# Editing a nanobody against cellulose synthase

The target is cellulose synthase from Burkholderiales, possibly a single domain of it: MNIIGHIQAFGEKLAVVEQHARGFTRYDCVSENGEPWGTLSKILPGVKLAPGEVLIKTYSENEPFRQPLLDSGLFEDTGRRVPSGFIDLEVWRRRQ

The starting nanobody, numbered sequentially rather than by an antibody scheme: EVQLVESGGGLVQAGGSLRLSCVASGIDIDEYINAWYRQPPGNERDWVATIAGDESFYADSVKGRFTVSRDNAKNTLYLQMNSLEPEDTATYYCWDQEERIWGQGTLVTVSS

Structure prediction before any mutation:
Amino acid sequence: MNIIGHIQAFGEKLAVVEQHARGFTRYDCVSENGEPWGTLSKILPGVKLAPGEVLIKTYSENEPFRQPLLDSGLFEDTGRRVPSGFIDLEVWRRRQ
Amino acid sequence: EVQLVESGGGLVQAGGSLRLSCVASGIDIDEYINAWYRQPPGNERDWVATIAGDESFYADSVKGRFTVSRDNAKNTLYLQMNSLEPEDTATYYCWDQEERIWGQGTLVTVSS
């Protein structure tokens, strides 16, 4: 587990965690003591992404994460959107 | 269909030990964040422990007494509970963060 930064959401200081599955990178939020708060990313194997790009869930229960994540400087919104059912996933890029 | 099924609960004397299991189907738990929660009678569900990759995290009330682990070959999450106290009495739930699903729960009763 790799903590890449922190954000403020839901009145909590949350750690942004990077994890590597075989062939995929995912992002999650947990509290400082490790309580799960949400999965930020979606893995869709059929979608082609450039290196460092990730599909981000920004709807419903994930909506409060969107602006804090962008404000943190950890990611940039590429502007690309990918349809997934009735919603769009946003393509973001991890900043170095 | 993704399912989490807990087992191993029961009645135990204070100071005793139990090991809970959570068998996952429809998802591989070895690559994701999974957690144990518990709901004491008449109270809200409380976080107990999280496993993420090779790391584990614990609520203060259980540190040093409980250990979360997983067996990737069996797609099973474990909670080893030692030095049990009556305050540990609760229904224990397995949680998967990605799918946001709960198991059915397994009851642990710790008698004094």

All structures and outcomes here are computed predictions about the binding interface, not measurements.

## The CDR1 and CDR3 loops

The first mutant combines p.Glu31Ile in CDR1 with p.Arg100His in CDR3, and the result is a predicted loss. Binder residue 31 rests against target Ala21 as either glutamate or isoleucine. Binder Arg100 forms a salt bridge with target Glu61, whereas the shorter, mostly neutral histidine offers a hydrogen bond. Weaker charge pairing may contribute, but neither edit is tested alone, and binder Ile33 also loses touch with target Pro36. The starting design remains the incumbent, the design that each new mutant is built from and compared with.

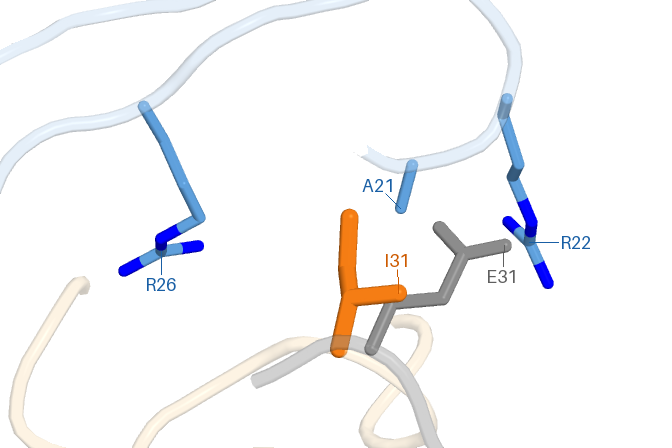
The p.Glu31Ile edit, with the old side chain in gray, the new one in orange, and target Ala21, Arg22 and Arg26 in blue. In every panel, a dashed line is a polar contact in that particular model; the discussion ignores those that don't recur across predictions.

Pairing p.Thr50Ser in CDR2 with p.Gln97Lys in CDR3 gives a large predicted loss. In the incumbent, Thr50 hydrogen-bonds to the backbone of target Gly34. Binder Gln97 lies against target Pro36 and Gly38, and hydrogen-bonds to target Asp28 and the backbone of Trp37 and Gly38. The mutant cannot be placed reliably on the target, so its contacts are unknown. A long, charged lysine may fit poorly so close to the target's backbone, though the serine could share the blame.

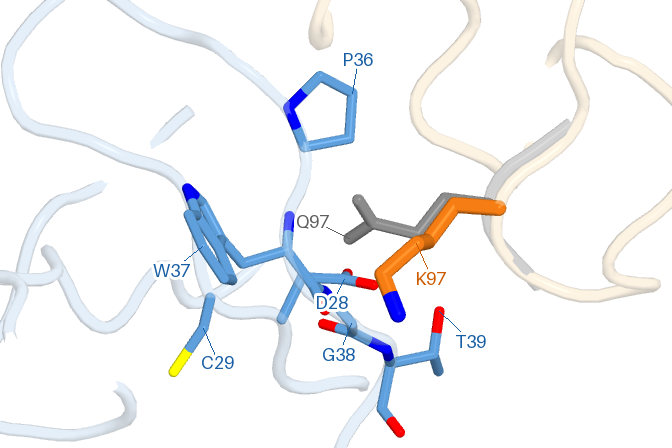
The p.Gln97Lys edit, with the mutant laid onto the incumbent's pose beside target Asp28 and Pro36 through Thr39.

On its own, p.Gln97Tyr also brings a large predicted loss. Again no dependable binding arrangement emerges, but this time a single edit is responsible. A reasonable inference is that the space glutamine occupies, between target Asp28 and the stretch from Pro36 to Thr39, cannot take an aromatic ring.

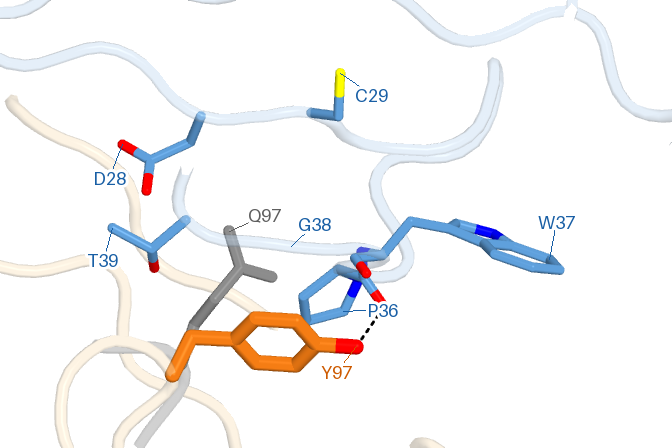
The p.Gln97Tyr edit among target Asp28, Cys29 and Pro36 through Thr39.

## CDR1 and the far end of CDR2

With p.Glu31Asp in CDR1 and p.Phe57Leu in CDR2, the prediction is essentially unchanged. Aspartate keeps both the negative charge and the contact with target Ala21. Leucine still meets target Met1 and Gly34, although it lacks the phenylalanine's reach to Asn33. Elsewhere, binder Glu55 picks up target Met1 and binder Ile33 leaves target Pro36. The ring at position 57 seems dispensable, but neither edit is kept from this mutant.

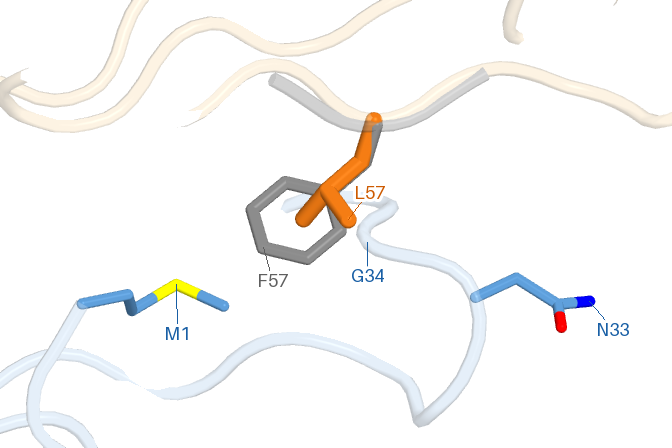
The p.Phe57Leu edit beside target Met1, Asn33 and Gly34.

Next come p.Ile33Asp in CDR1 and p.Arg100Lys in CDR3, which produce a large predicted loss. The incumbent's Ile33 sits against target Asp28 and Pro36, and its Arg100 pairs with target Glu61. The mutant has no trustworthy placement to inspect. Lysine preserves the positive charge, whereas aspartate would put one carboxylate beside another at target Asp28. Repulsion there is plausible, although the two edits cannot be separated.

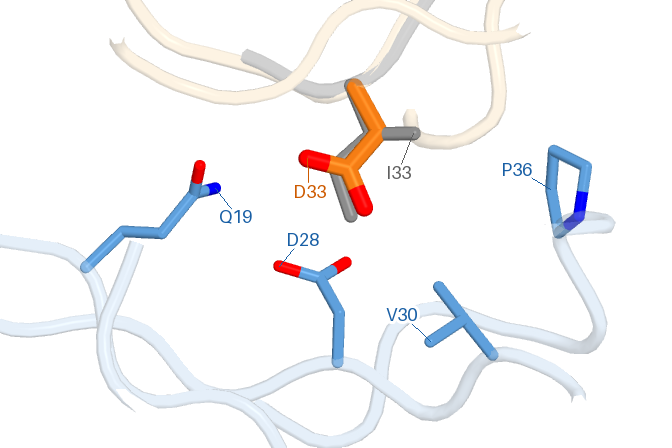
The p.Ile33Asp edit, with the mutant overlaid on the incumbent's pose near target Gln19, Asp28, Val30 and Pro36.

Combining p.Tyr32Asp in CDR1 with p.Phe57Leu yields a predicted gain. Binder Tyr32 simply leans on target Arg26, while aspartate forms a salt bridge with it. Binder Leu57 again keeps target Met1 and Gly34 and gives up Asn33. Other binder residues adjust: Tyr37 reaches target Pro36 as Ile33 leaves it, Glu55 meets target Met1, and the Gly53 backbone hydrogen-bonds to target Gln19.

Since the leucine appeared earlier in a neutral mutant, the new charge pair is a tempting explanation, but the aspartate is never tested alone. Both edits pass into the new incumbent.

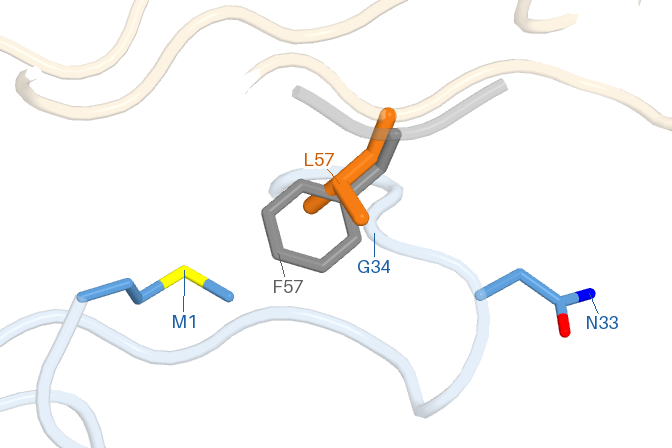
The p.Phe57Leu edit in this mutant, drawn with target Met1, Asn33 and Gly34.

## Around the target's Met1

A mutant carrying p.Asp32Ala in CDR1 and p.Glu55Phe in CDR2 shows a predicted loss. Alanine cannot form the salt bridge and only grazes target Arg26. Phenylalanine contacts target Met1, as the glutamate already does, and binder Tyr37 slips off target Pro36. The result fits a useful role for an acid at position 32, though a cost from the bulky phenylalanine cannot be excluded.

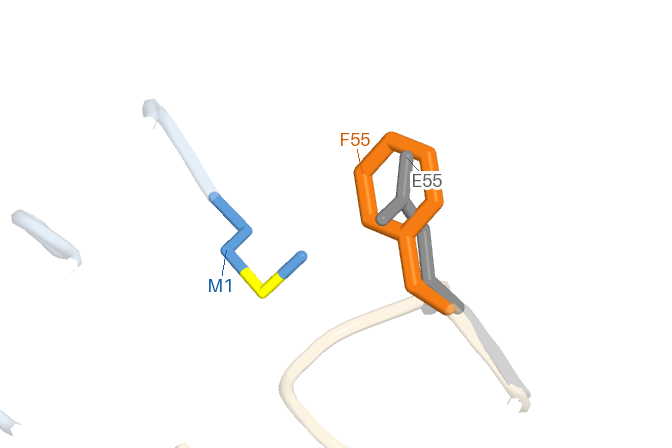
The p.Glu55Phe edit next to target Met1.

The reversion p.Leu57Phe, made together with p.Arg100Leu in CDR3, leads to a large predicted loss. The direct contacts do not explain it: binder residue 57 still touches target Met1 and Gly34, and binder residue 100 still touches target Glu61. Elsewhere, binder Gly53 loses its hydrogen bond to target Gln19 and binder Glu98 its close contact with target Thr39, while binder Thr50 gains target Pro36. Leucine may be a poorer neighbor than arginine for an acidic residue, but its effect is not isolated.

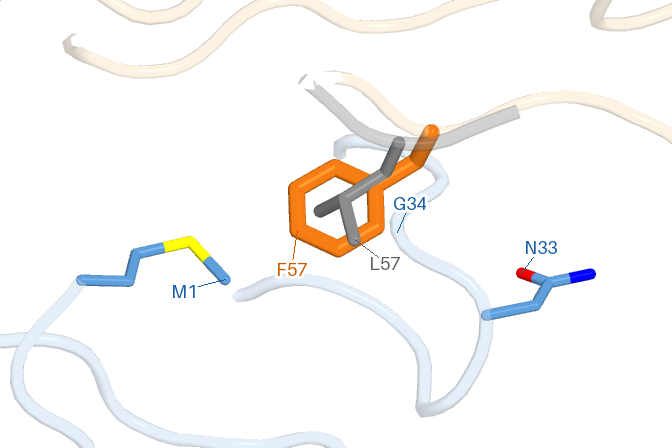
The p.Leu57Phe edit alongside target Met1, Asn33 and Gly34.

The single edit p.Glu55His leaves the prediction about level. Histidine takes over the contact with target Met1, which suggests that this CDR2 position does not need a negative charge. Binder Ile33 replaces Tyr37 against target Pro36, and CDR3 loses some contact with target Thr39, with no evident net effect. The incumbent keeps Glu55.

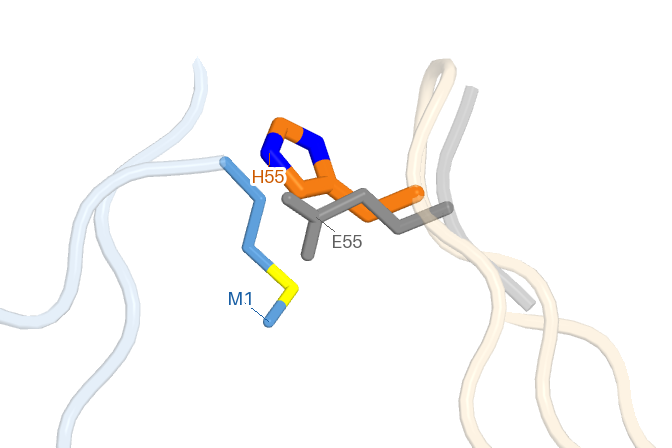
The p.Glu55His edit beside target Met1.

Also in CDR2, p.Ala52Ile delivers a predicted gain. Alanine only brushes target Met1 and Gln19, and isoleucine extends that light contact to target Val30. A larger hydrophobic side chain may fill spare room over these residues. The contacts explain the gain only weakly, since the hydrogen bonds from binder Gly53 to target Gln19 and from binder Gln97 to the backbone of target Cys29 disappear. Still, the edit is made alone and so earns the credit, and Ile52 joins the incumbent.

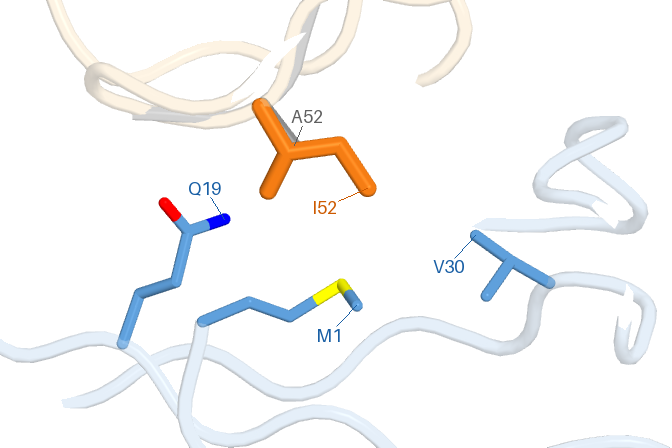
The p.Ala52Ile edit with target Met1, Gln19 and Val30.

## Facing the target's Arg22 and Arg26

Introducing p.Asp28Trp in the binder's CDR1 along with p.Gln97Tyr causes a large predicted loss. Binder Asp28, distinct from the target residue of the same name and number, forms a salt bridge with target Arg22 that tryptophan cannot make. Binder Gln97 is still nestled along target Pro36 through Thr39 in the incumbent, but the mutant's position on the target is uncertain. Because Tyr97 alone was already damaging, this says little about position 28.

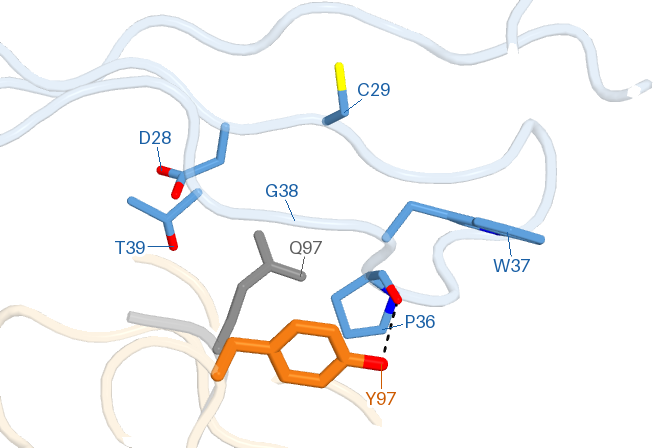
The p.Gln97Tyr edit in this mutant, shown with target Asp28 and Pro36 through Thr39.

Together, p.Asp30Ser in CDR1 and p.Ile52Val in CDR2 make no appreciable predicted difference. Serine gives up a salt bridge with target Arg22 and hardly reaches that residue. Valine settles against target Met1, in place of isoleucine's glancing contacts with Met1, Gln19 and Val30. Neighboring binder acids may make Asp30 expendable, or the two edits may offset each other. Neither is retained.

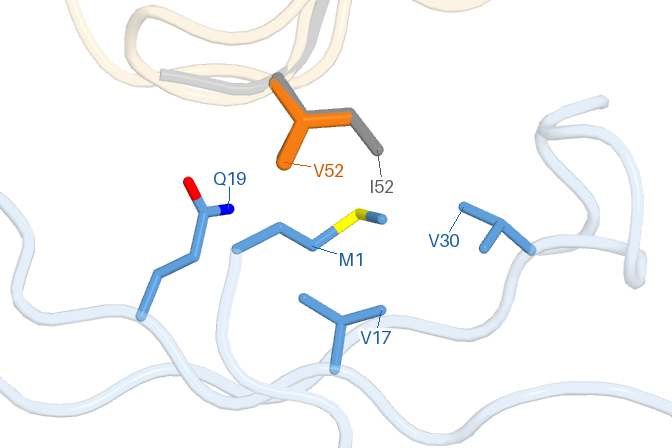
The p.Ile52Val edit near target Met1, Val17, Gln19 and Val30.

Shortening a CDR3 acid with p.Glu98Asp is predicted to be neutral. Aspartate preserves the salt bridge with target Arg26 but loses the backbone hydrogen bond to target Thr39, which now bonds with binder Gln97. The salt bridges from binder Asp28 to target Arg22 and from binder Asp32 to target Arg26 drop out, while CDR2 gains contact with target Met1 and Gln19. Individual salt bridges can apparently be traded for other contacts, and Glu98 stays.

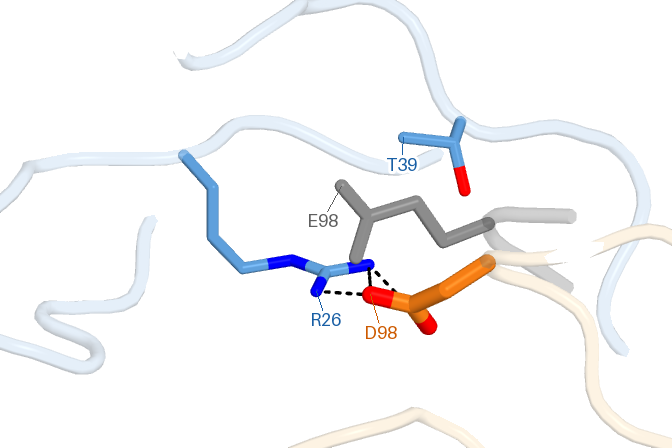
The p.Glu98Asp edit with target Arg26 and Thr39.

Two CDR1 edits, p.Glu31Ile and p.Ile33Val, result in a predicted gain. Binder Ile31 keeps the contact with target Ala21 and exchanges a salt bridge with target Arg22 for contact with Arg26. Binder Val33 touches target Pro36 as well as target Asp28. Binder Gly53 regains its hydrogen bond to target Gln19, although binder Arg100 loses a salt bridge with target Glu61.

Isoleucine may suit the alanine methyl group and the arginine's hydrocarbon stem, and valine may seat the loop more closely. Ile31 also appeared in the unfavorable first mutant, so its partner edit or its surroundings evidently matter. Both edits enter the incumbent, with the credit undivided.

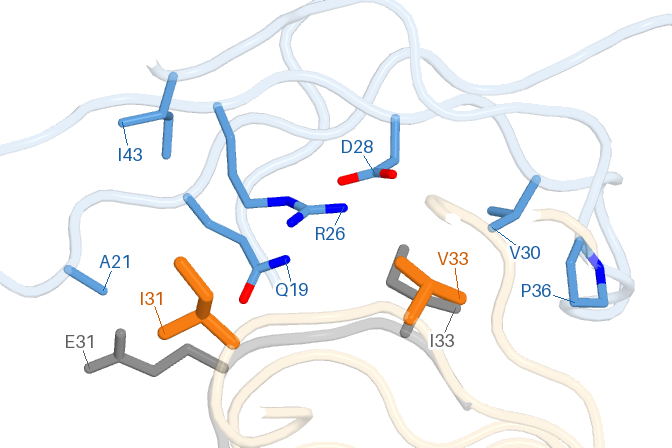
The p.Glu31Ile and p.Ile33Val edits among target residues including Ala21, Arg26, Asp28 and Pro36.

## Along the target's Gly34 to Thr39

After p.Leu57Ile in CDR2, the prediction holds steady. Both isomers lie against target Met1 and Gly34, so this patch seems indifferent to where the hydrophobic side chain branches. The incumbent retains leucine.

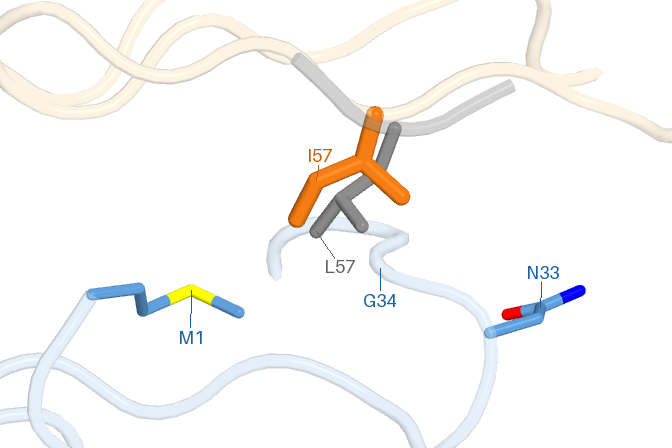
The p.Leu57Ile edit next to target Met1, Asn33 and Gly34.

Repeating p.Leu57Ile with p.Gln97Thr in CDR3 likewise gives no clear predicted change. Binder residue 57 keeps its contacts. Threonine stays against target Pro36, Gly38 and Thr39 but lacks glutamine's hydrogen bonds to target Asp28, Trp37 and Gly38. Binder Glu98 gains a salt bridge with target Lys42, which may compensate. Set beside the lysine and tyrosine mutants, this suggests that fitting the space at position 97 matters more than those particular hydrogen bonds. Neither edit is carried forward.

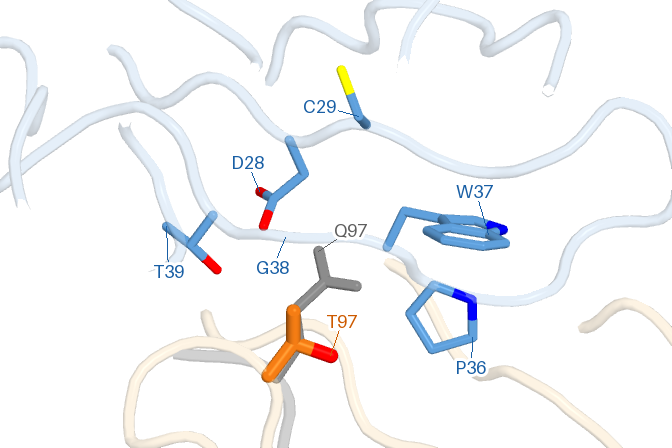
The p.Gln97Thr edit beside target Asp28, Cys29 and Pro36 through Thr39.

## The whole interface

The best design carries p.Glu31Ile, p.Tyr32Asp, p.Ile33Val, p.Ala52Ile and p.Phe57Leu. It shows a large predicted gain over the start, and its interface is modelled with confidence.

Its sequence is: EVQLVESGGGLVQAGGSLRLSCVASGIDIDIDVNAWYRQPPGNERDWVATIIGDESLYADSVKGRFTVSRDNAKNTLYLQMNSLEPEDTATYYCWDQEERIWGQGTLVTVSS

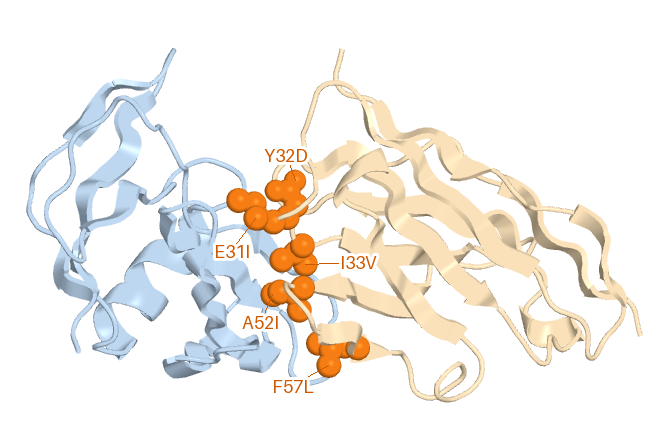
The final complex, with the target in pale blue, the binder in pale orange, and side chains that differ from the start as orange spheres.

The predictions favor a binder that answers target Arg22 and Arg26 with acids. Binder Asp32 and Glu98 pair with target Arg26, and aspartate serves about equally at position 98. Binder Asp28 and Asp30 pair with target Arg22, though Asp30 may be replaceable.

Around these charges, the favored side chains are aliphatic and moderate in size: binder Ile31 against target Ala21 and Arg26, binder Val33 against target Asp28 and Pro36, and binder Ile52 against target Met1, Val17 and Gln19. Leucine or isoleucine at binder position 57 covers target Met1 and Gly34, while position 55 accepts glutamate or histidine.

The target's stretch from Asn33 to Pro36 is held by binder Ala35, Thr50 and Trp95 and by the framework residues Tyr37 and Trp47, none of which is edited alone. Next to them, binder position 97 does best with a modest, uncharged polar side chain, either glutamine or threonine.

The clearest thing to avoid is tyrosine at binder position 97. On the weaker evidence of paired edits, the predictions also disfavor lysine there, an acid at position 33, alanine at position 32, and replacing Arg100 beside target Glu61.